The target is a DUF1801 domain-containing protein from Bacteroidota.

Target sequence: MTTVEFLKSYDPKVQEICLHLREIARELLNDSEEILFAGWKNFSYGTADSRADKDLIIYIAPFEESINLGFYRGANLPDKKKLLKGTGKLLRHLKIKSMADYDISDIEQLIFEAKTKRQGTK

Starting antibody Fv, numbered sequentially along each chain: VH: QVQLQESGPGLVKPSETLSLTCTVSGFKVGYSNGHWVRQAPGKGLEWLGVIKQLGRTTYNTPFTSRLTISVDTSKNQFSLKLSSVTAADTAVYYCARQLLYALKHWGQGTLVTVSS VL: EIVLTQSPDFQSVTPKEKVTITCRASQSVDDDLHWYQQKPDQSPKLLIKHASDLESGIPSRFSGSGSGTDFTLTINSLEAEDAATYYCQQYIGGTLTFGQGTKLEIK

Predicted starting complex, target first:
Amino acid sequence: MTTVEFLKSYDPKVQEICLHLREIARELLNDSEEILFAGWKNFSYGTADSRADKDLIIYIAPFEESINLGFYRGANLPDKKKLLKGTGKLLRHLKIKSMADYDISDIEQLIFEAKTKRQGTK
Amino acid sequence: QVQLQESGPGLVKPSETLSLTCTVSGFKVGYSNGHWVRQAPGKGLEWLGVIKQLGRTTYNTPFTSRLTISVDTSKNQFSLKLSSVTAADTAVYYCARQLLYALKHWGQGTLVTVSS
Amino acid sequence: EIVLTQSPDFQSVTPKEKVTITCRASQSVDDDLHWYQQKPDQSPKLLIKHASDLESGIPSRFSGSGSGTDFTLTINSLEAEDAATYYCQQYIGGTLTFGQGTKLEIK
Repeated sequence: MTTVEFLKSYDPKVQEICLHLREIARELLNDSEEILFAGWKNFSYGTADSRADKDLIIYIAPFEESINLGFYRGANLPDKKKLLKGTGKLLRHLKIKSMADYDISDIEQLIFEAKTKRQGTK
Repeated sequence: QVQLQESGPGLVKPSETLSLTCTVSGFKVGYSNGHWVRQAPGKGLEWLGVIKQLGRTTYNTPFTSRLTISVDTSKNQFSLKLSSVTAADTAVYYCARQLLYALKHWGQGTLVTVSS
Repeated sequence: EIVLTQSPDFQSVTPKEKVTITCRASQSVDDDLHWYQQKPDQSPKLLIKHASDLESGIPSRFSGSGSGTDFTLTINSLEAEDAATYYCQQYIGGTLTFGQGTKLEIK
């Protein structure tokens, strides 16, 4: 099953936002692999050894009317605008109902920081 | 695959309005920031402005009184209007798509000549 | 407004040489400094984003460094096709500016 096939069961707006976030992820994380976790209902970016959390960077998880953009080491990000949610040790996320909820540059910056400087704290 | 293409008249008379359209494929214009940049013959790059999500705009200071950037989401296009043009507005005009704080994707550019 | 000043304006270079182009910002831009290559009659092409992050498909002979106000684009072992004009760019605070450009020509 491909990521596009996985997304087809979701509302058209949710699909559209996921595909846009996917395009951003492929651009900014171009040295990472896309990994579909169909049982967990997300797709992630990291190494091909997809079960090792230390090698995973972000996930994109569609829901009925929203998307979570998750950060496996989100607690370690600067997050200067305090956009990230979550209470776990490391995992943080953004909930997206519309692309208007956030400035797209802020989303892109979080993904870029997750790749470049902040995976390194582990 | 993201692509941008400028279109519009290549010749505009002085004092009239320069009007260009950027047609976009590979993403929706409402999901990304679109820029206009120009380059006079033999000169450097000059940023004109940006249209962001939901149609918000920021213009480079010299152009704030003459420049309008707009979006048509139904056609997946964003557009430039520059009023009261002179010979100094003769340039190649580029549309570009922002990724992070850089201009990742560029159109091929279109030359607009302001002449009688 | 943040002014970006490139050096040199023009440089005549020999293939296989190491070439260095600088960009100085009038105030700190942290790592928000990006480099473009523009060949004659072509659109600018993004080479490096965020001071040092090489774009996919750009040859490894290109590299960038710096932070704050002083930035460098380096071409290790210049190739003939690297003859072009190079621009730096920043976008802090909602106003985007380019440097004036650096033209490289082959001797």

Every verdict on binding comes from a predicted interface score, and the structures too are computed rather than measured.

The first mutant is heavy-chain Y31F+H105F. Tyr31, in CDR-H1, lies against target Glu16, Ile17, His20 and Met99 and hydrogen-bonds to Glu16, while His105, in CDR-H3, only grazes target Glu27. Predicted affinity is about the same, so the starting design remains the parent sequence. Phe31 keeps most of the packing but has no hydroxyl to offer Glu16, and Phe105 takes over the Glu27 contact from heavy-chain Leu99. Either these changes matter little or they offset each other.

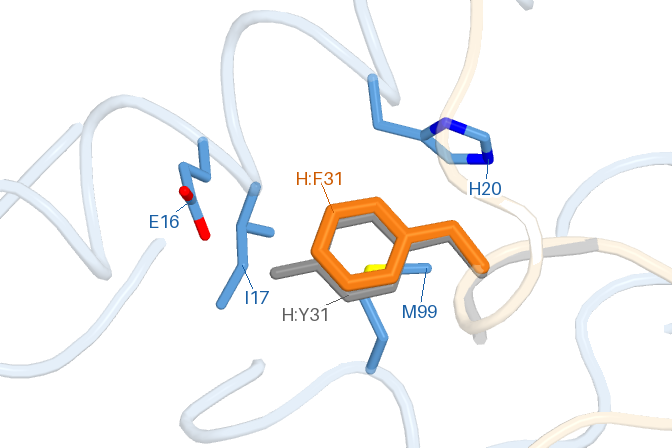
Heavy-chain Y31F with target Glu16, Ile17, His20 and Met99, showing the old side chain in gray, the new one in orange and target residues in blue. Each close-up shows one of several predicted models, with close polar atoms joined by dashes; the discussion ignores those that don't recur across predictions.

Heavy-chain Q53M + light-chain H50N alters the second CDR of each chain. Gln53 hydrogen-bonds to the target backbone at Met99, Tyr102 and Ile104, and His50 rests on target Phe112. The mutant scores below the parent sequence. Asn50 still meets Phe112, but Met53 merely leans on target Met99 and Ala100. Losing the amide's hydrogen bonds probably costs more than new polar contacts elsewhere repay.

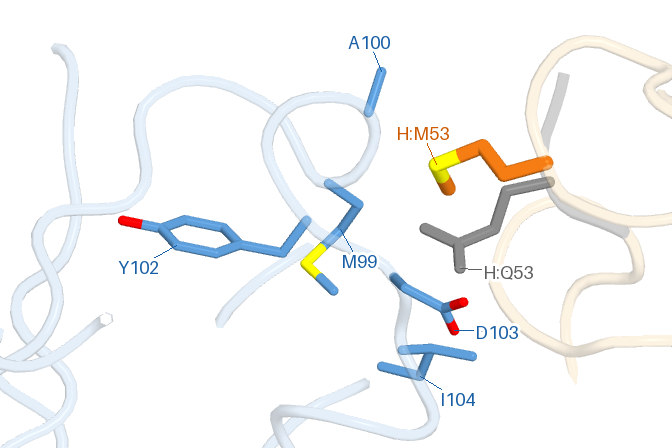
Heavy-chain Q53M beside target Met99, Ala100, Tyr102 and Ile104.

In heavy-chain S32Y+Q98E, the outgoing Ser32 of CDR-H1 hardly reaches target Ile104, and Gln98 of CDR-H3 hydrogen-bonds to target Ser105. The modelled interface improves, and both mutations enter the parent sequence. Tyr32 fits against target His20, Ile24 and Ile104 and hydrogen-bonds to Glu23. Glu98 keeps the Ser105 bond, though it brings a negative charge near target Glu108. Filling unused space with tyrosine is the likelier benefit, but neither mutation is tested alone.

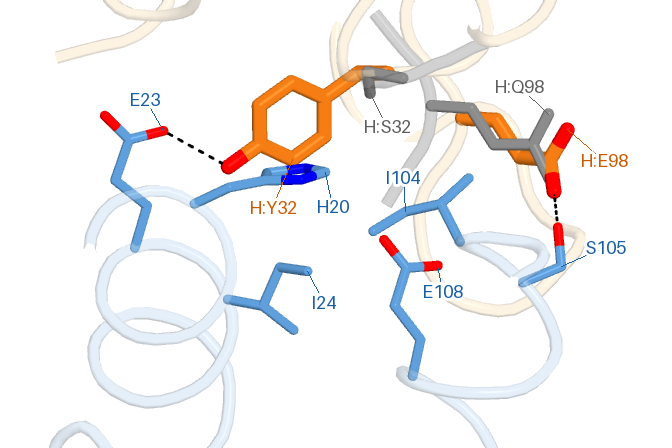
Heavy-chain S32Y+Q98E among target His20, Glu23, Ile24, Ile104, Ser105 and Glu108.

Next comes heavy-chain N33R + light-chain D53N. Asn33, in CDR-H1, hydrogen-bonds to target Ser105, and Asp53, in CDR-L2, touches target Phe112. Predicted affinity is lower. Both contacts survive, and Arg33 adds a salt bridge to target Asp103, but heavy-chain Lys52 loses its own bridge to that residue. The arginine seems to displace an existing partner, with no net gain in charge pairing.

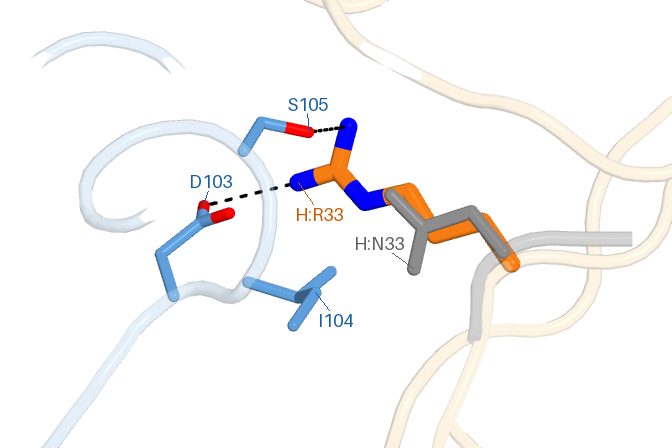
Heavy-chain N33R next to target Asp103, Ile104 and Ser105.

Heavy-chain Y32L+L99N replaces the tyrosine that contacts target His20, Glu23, Ile24 and Ile104, along with a CDR-H3 leucine lying across target Glu27, Leu28 and Glu108. The calculation strongly disfavors this mutant. Leu32 finds no lasting contact, Asn99 trades the packing for a hydrogen bond to Glu108, and the antibody shifts on the target. Shortening both side chains plausibly removes support that holds the loops against the target helices.

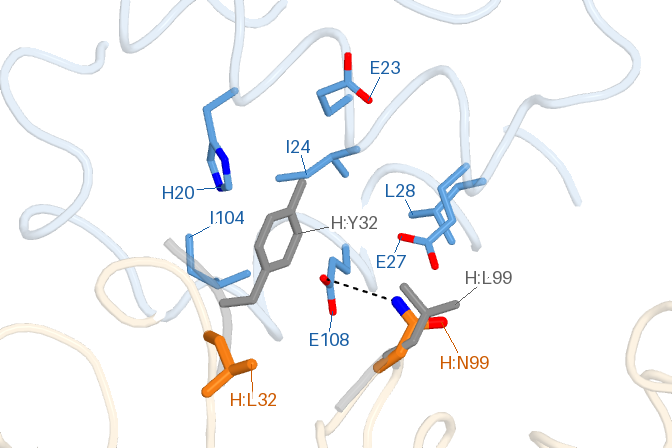
Heavy-chain Y32L+L99N with target His20, Glu23, Ile24, Glu27, Leu28, Ile104 and Glu108.

Heavy-chain E98R+L99N stays within CDR-H3, where Glu98 bonds to target Ser105 close to Glu108, and Leu99 covers target Glu27, Leu28 and Glu108. It scores far below the parent sequence. No reliable binding arrangement emerges, so new contacts cannot be assigned. L99N is common to this large drop and the preceding one, which casts suspicion on it without clearing the arginine.

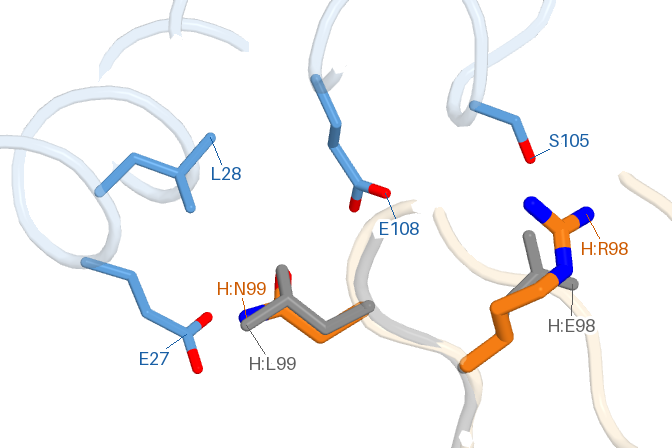
Heavy-chain E98R+L99N laid onto the parent sequence's pose, with target Glu27, Leu28, Ser105 and Glu108.

Consider heavy-chain Q53R + light-chain H50F. Gln53 bonds to the backbone of target Met99, Tyr102 and Ile104, and His50 now hydrogen-bonds to target Gln109. The modelled interface deteriorates. Arg53 lies against Met99 and Ile104 but retains only the backbone bond to Met99, and Phe50 touches Gln109 without bonding to it. At both sites, packing appears to be a poor substitute for hydrogen bonds.

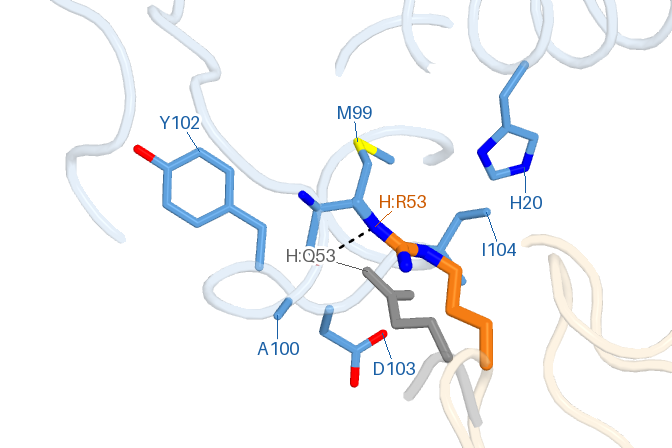
Heavy-chain Q53R near target Met99, Tyr102 and Ile104.

Heavy-chain Y31H+L54T changes two neighbors of target Met99. Tyr31 also contacts target Glu16 and His20, and Leu54, in CDR-H2, also touches target Ala100. Predicted affinity is higher, and this mutant becomes the parent sequence. His31 stays on His20 and hydrogen-bonds to both Glu16 and target Glu23, while Thr54 keeps only the Ala100 contact. A compact polar ring may suit this acidic stretch of helix, although the threonine could contribute too.

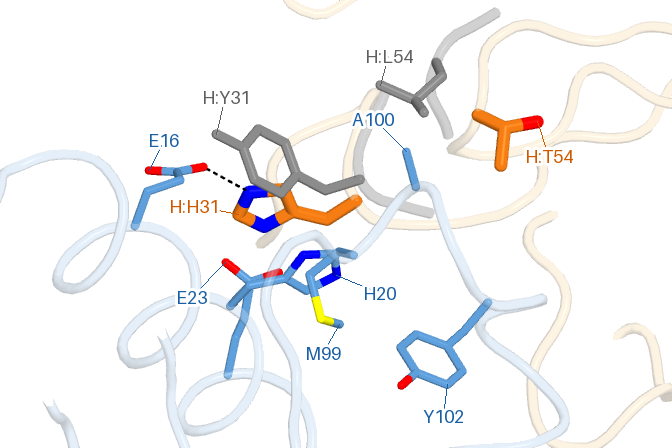
Heavy-chain Y31H+L54T with target Glu16, His20, Glu23, Met99 and Ala100.

Heavy-chain R97A+L100K returns to CDR-H3. Arg97 forms a salt bridge with target Glu27, and Leu100 nestles against target Glu108, Gln109 and Phe112, with its backbone bonded to Glu108. The mutant is far inferior by the score, and the model cannot place it with confidence. Removing a charge pair while putting a charge into a partly hydrophobic site could explain this, but the two effects cannot be separated.

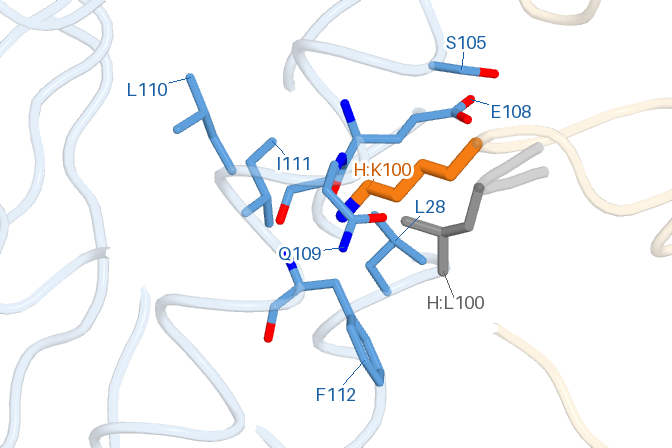
Heavy-chain L100K laid onto the parent sequence's pose, with target Leu28, Glu108, Gln109 and Phe112.

Heavy-chain L99I+L100F exchanges adjacent leucines, the first on target Glu27, Leu28 and Glu108, the second on target Glu108, Gln109 and Phe112. It scores about level with the parent sequence, which is retained. Ile99 reaches only Glu27, whereas Phe100 preserves the leucine's contacts, and heavy-chain Lys104 gains a salt bridge to Glu27. The patch seems to tolerate some change of shape when both residues stay hydrophobic.

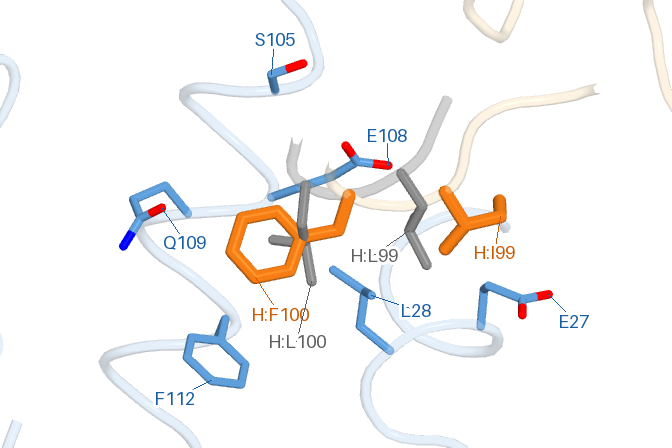
Heavy-chain L99I+L100F facing target Glu27, Leu28, Glu108, Gln109 and Phe112.

In heavy-chain R97E+L99V, the residues replaced are the arginine paired with target Glu27 and the leucine spanning target Glu27, Leu28 and Glu108. Predicted affinity is much lower, and no trustworthy pose is available to inspect. Repulsion between Glu97 and the acidic target surface is a reasonable guess, and valine may also be too short to fill the leucine's place.

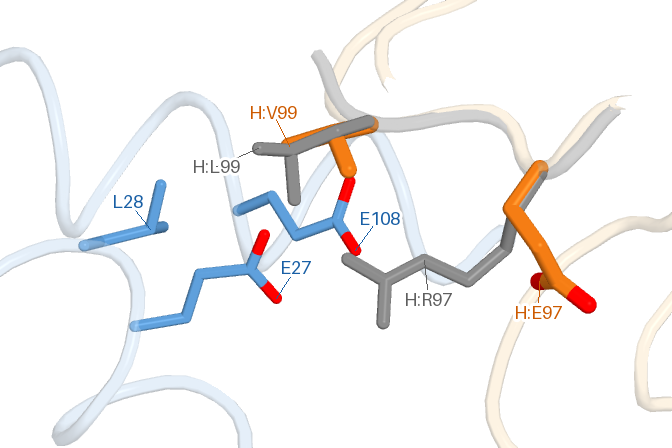
Heavy-chain R97E+L99V laid onto the parent sequence's pose, with target Glu27, Leu28 and Glu108.

Now take heavy-chain H31K+T58S. His31 hydrogen-bonds to target Glu16 and Glu23 and sits on His20, while Thr58, in CDR-H2, has no persistent target contact. The calculation shows no clear preference, and neither mutation is kept. Lys31 remains on His20 and forms a salt bridge with Glu23, perhaps compensating for the lost Glu16 bond. Ser58 also stays out of the interface.

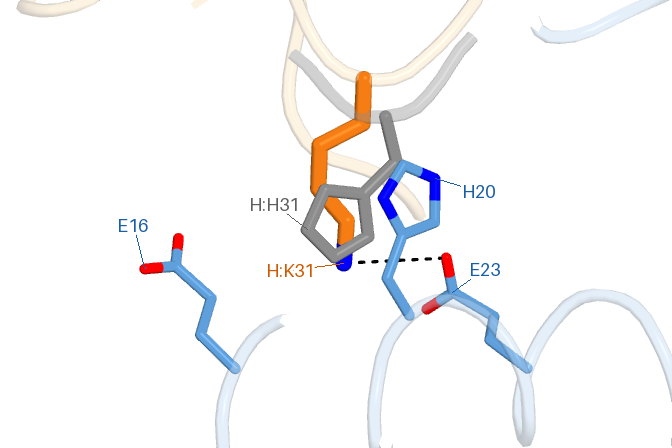
Heavy-chain H31K beside target Glu16, His20 and Glu23.

Heavy-chain Q53N+L99F shortens an amide and enlarges a hydrophobic residue. Gln53 currently bonds to the backbone of target Met99 and Tyr102 and touches Ile104, and Leu99 lies on target Glu27, Leu28 and Glu108. The mutant is superior by the score and becomes the parent sequence. Asn53 keeps those backbone bonds, adds one to Ile104, and fits against target Asp103 and Ile104. Phe99 has the same partners as the leucine. The shorter amide may match the target loop more closely, and the ring may cover its patch more fully, but their shares are unknown.

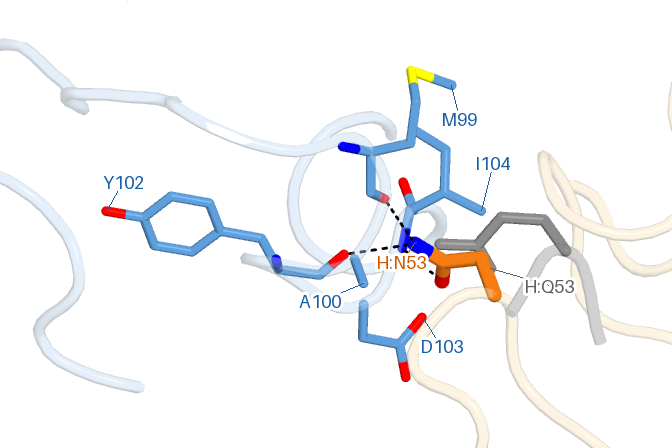
Heavy-chain Q53N along target Met99, Tyr102, Asp103 and Ile104.

With heavy-chain H31M+L100S, the outgoing His31 touches target Glu16, His20 and Met99 and bonds to Glu16, while Leu100 contacts target Leu28, Glu108 and Phe112. The pair is disfavored by the calculation. Met31 preserves the packing without the hydrogen bond, and Ser100 retains only its backbone bond to Glu108. Since earlier mutants lose the Glu16 bond at little apparent cost, the missing leucine is the likelier cause.

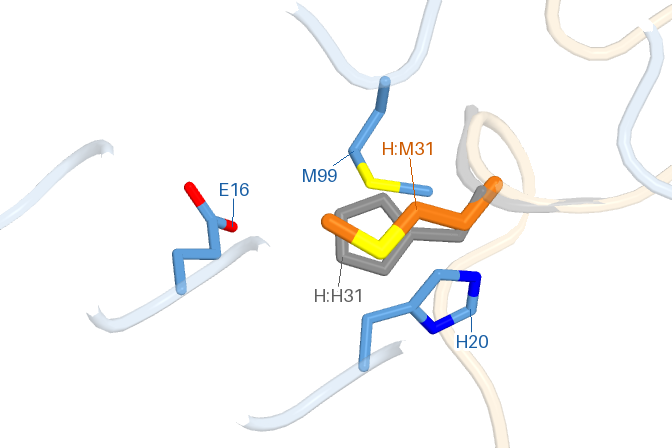
Heavy-chain H31M with target Glu16, His20 and Met99.

Heavy-chain H31Y+N53Q restores two starting residues. His31 contacts target Glu16, His20 and Met99, and Asn53 bonds to the target backbone at Met99, Tyr102 and Ile104. This mutant scores below the parent sequence. Tyr31 and Gln53 reproduce the old contacts, and Tyr31 even adds a bond from its backbone to His20, so the contacts do not explain the result.

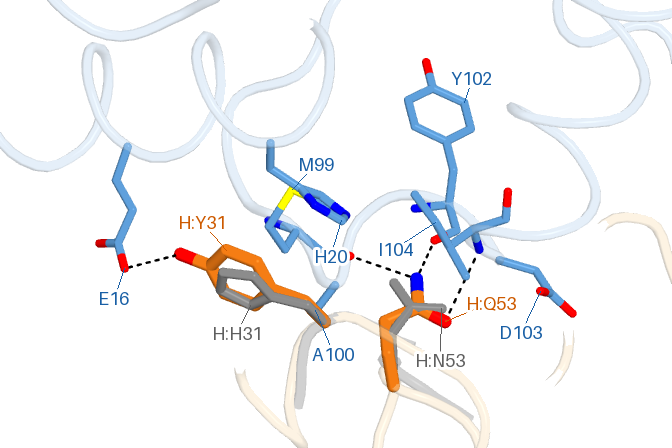
Heavy-chain H31Y+N53Q among target Glu16, His20, Met99, Tyr102, Asp103 and Ile104.

Heavy-chain Y32F+T54V removes a hydroxyl at each site. Tyr32 hydrogen-bonds to target His20 and Glu23, whereas Thr54 only brushes target Ala100, Tyr102 and Asp103. The modelled interface deteriorates. Val54 settles against Ala100 and Tyr102, but Phe32 is left with just a glancing contact to target Ile104. The tyrosine hydroxyl probably anchors its ring to the helix, a reading that also fits the mutant containing Y32L.

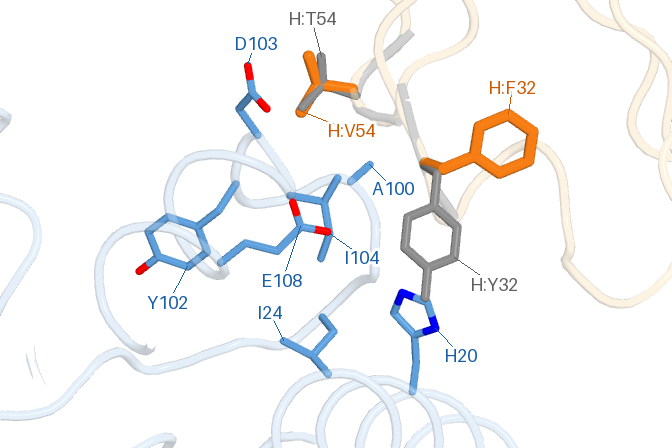
Heavy-chain Y32F+T54V with target His20, Ala100, Tyr102, Asp103 and Ile104.

The best design overall carries heavy-chain Y31H+S32Y+Q53N+L54T+Q98E+L99F, with the light-chain sequence unchanged. Its predicted affinity is far higher than that of the starting antibody, and its interface is modelled with confidence.

Final sequence: VH: QVQLQESGPGLVKPSETLSLTCTVSGFKVGHYNGHWVRQAPGKGLEWLGVIKNTGRTTYNTPFTSRLTISVDTSKNQFSLKLSSVTAADTAVYYCAREFLYALKHWGQGTLVTVSS VL: EIVLTQSPDFQSVTPKEKVTITCRASQSVDDDLHWYQQKPDQSPKLLIKHASDLESGIPSRFSGSGSGTDFTLTINSLEAEDAATYYCQQYIGGTLTFGQGTKLEIK

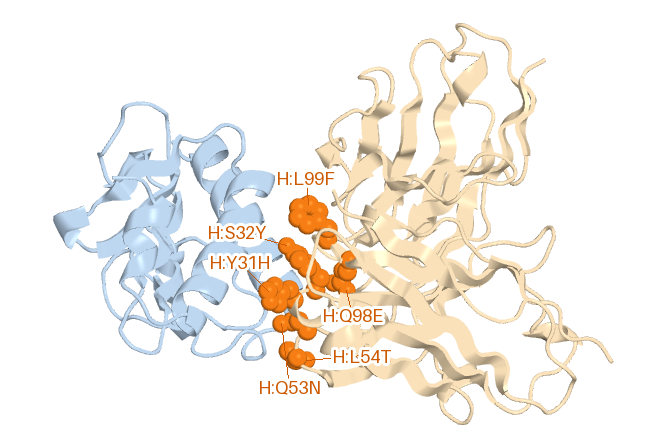
The whole final complex, with the target in pale blue, the antibody in pale orange and side chains that differ from the start as orange spheres.

Against this target, the predictions favor a hydrophobic CDR-H3 tip supported by well-placed polar groups. Heavy-chain positions 99 and 100 do best with sizeable nonpolar side chains, here phenylalanine and leucine, covering target Glu27, Leu28, Glu108 and Phe112. Heavy-chain position 32 favors tyrosine, which bonds to target His20 and Glu23, and position 53 favors an amide, asparagine in the best design, to engage the target backbone at Met99, Tyr102 and Ile104. Heavy-chain position 31 is more permissive, with histidine or lysine serving beside target His20. Around these, heavy-chain Lys28, Lys52 and Lys104 pair with target Glu16, Asp103 and Glu27, respectively, and light-chain His50 and Asp53 rest on target Phe112.

The calculations argue against small or polar residues at heavy-chain 99 and 100, loss of the hydroxyl at 32, and methionine or arginine at 53. They also suggest keeping heavy-chain Arg97: it has no steady target contact in the final model, yet both mutants that replace it score far lower. Because every mutant carries two mutations, each of these single-position preferences remains an inference.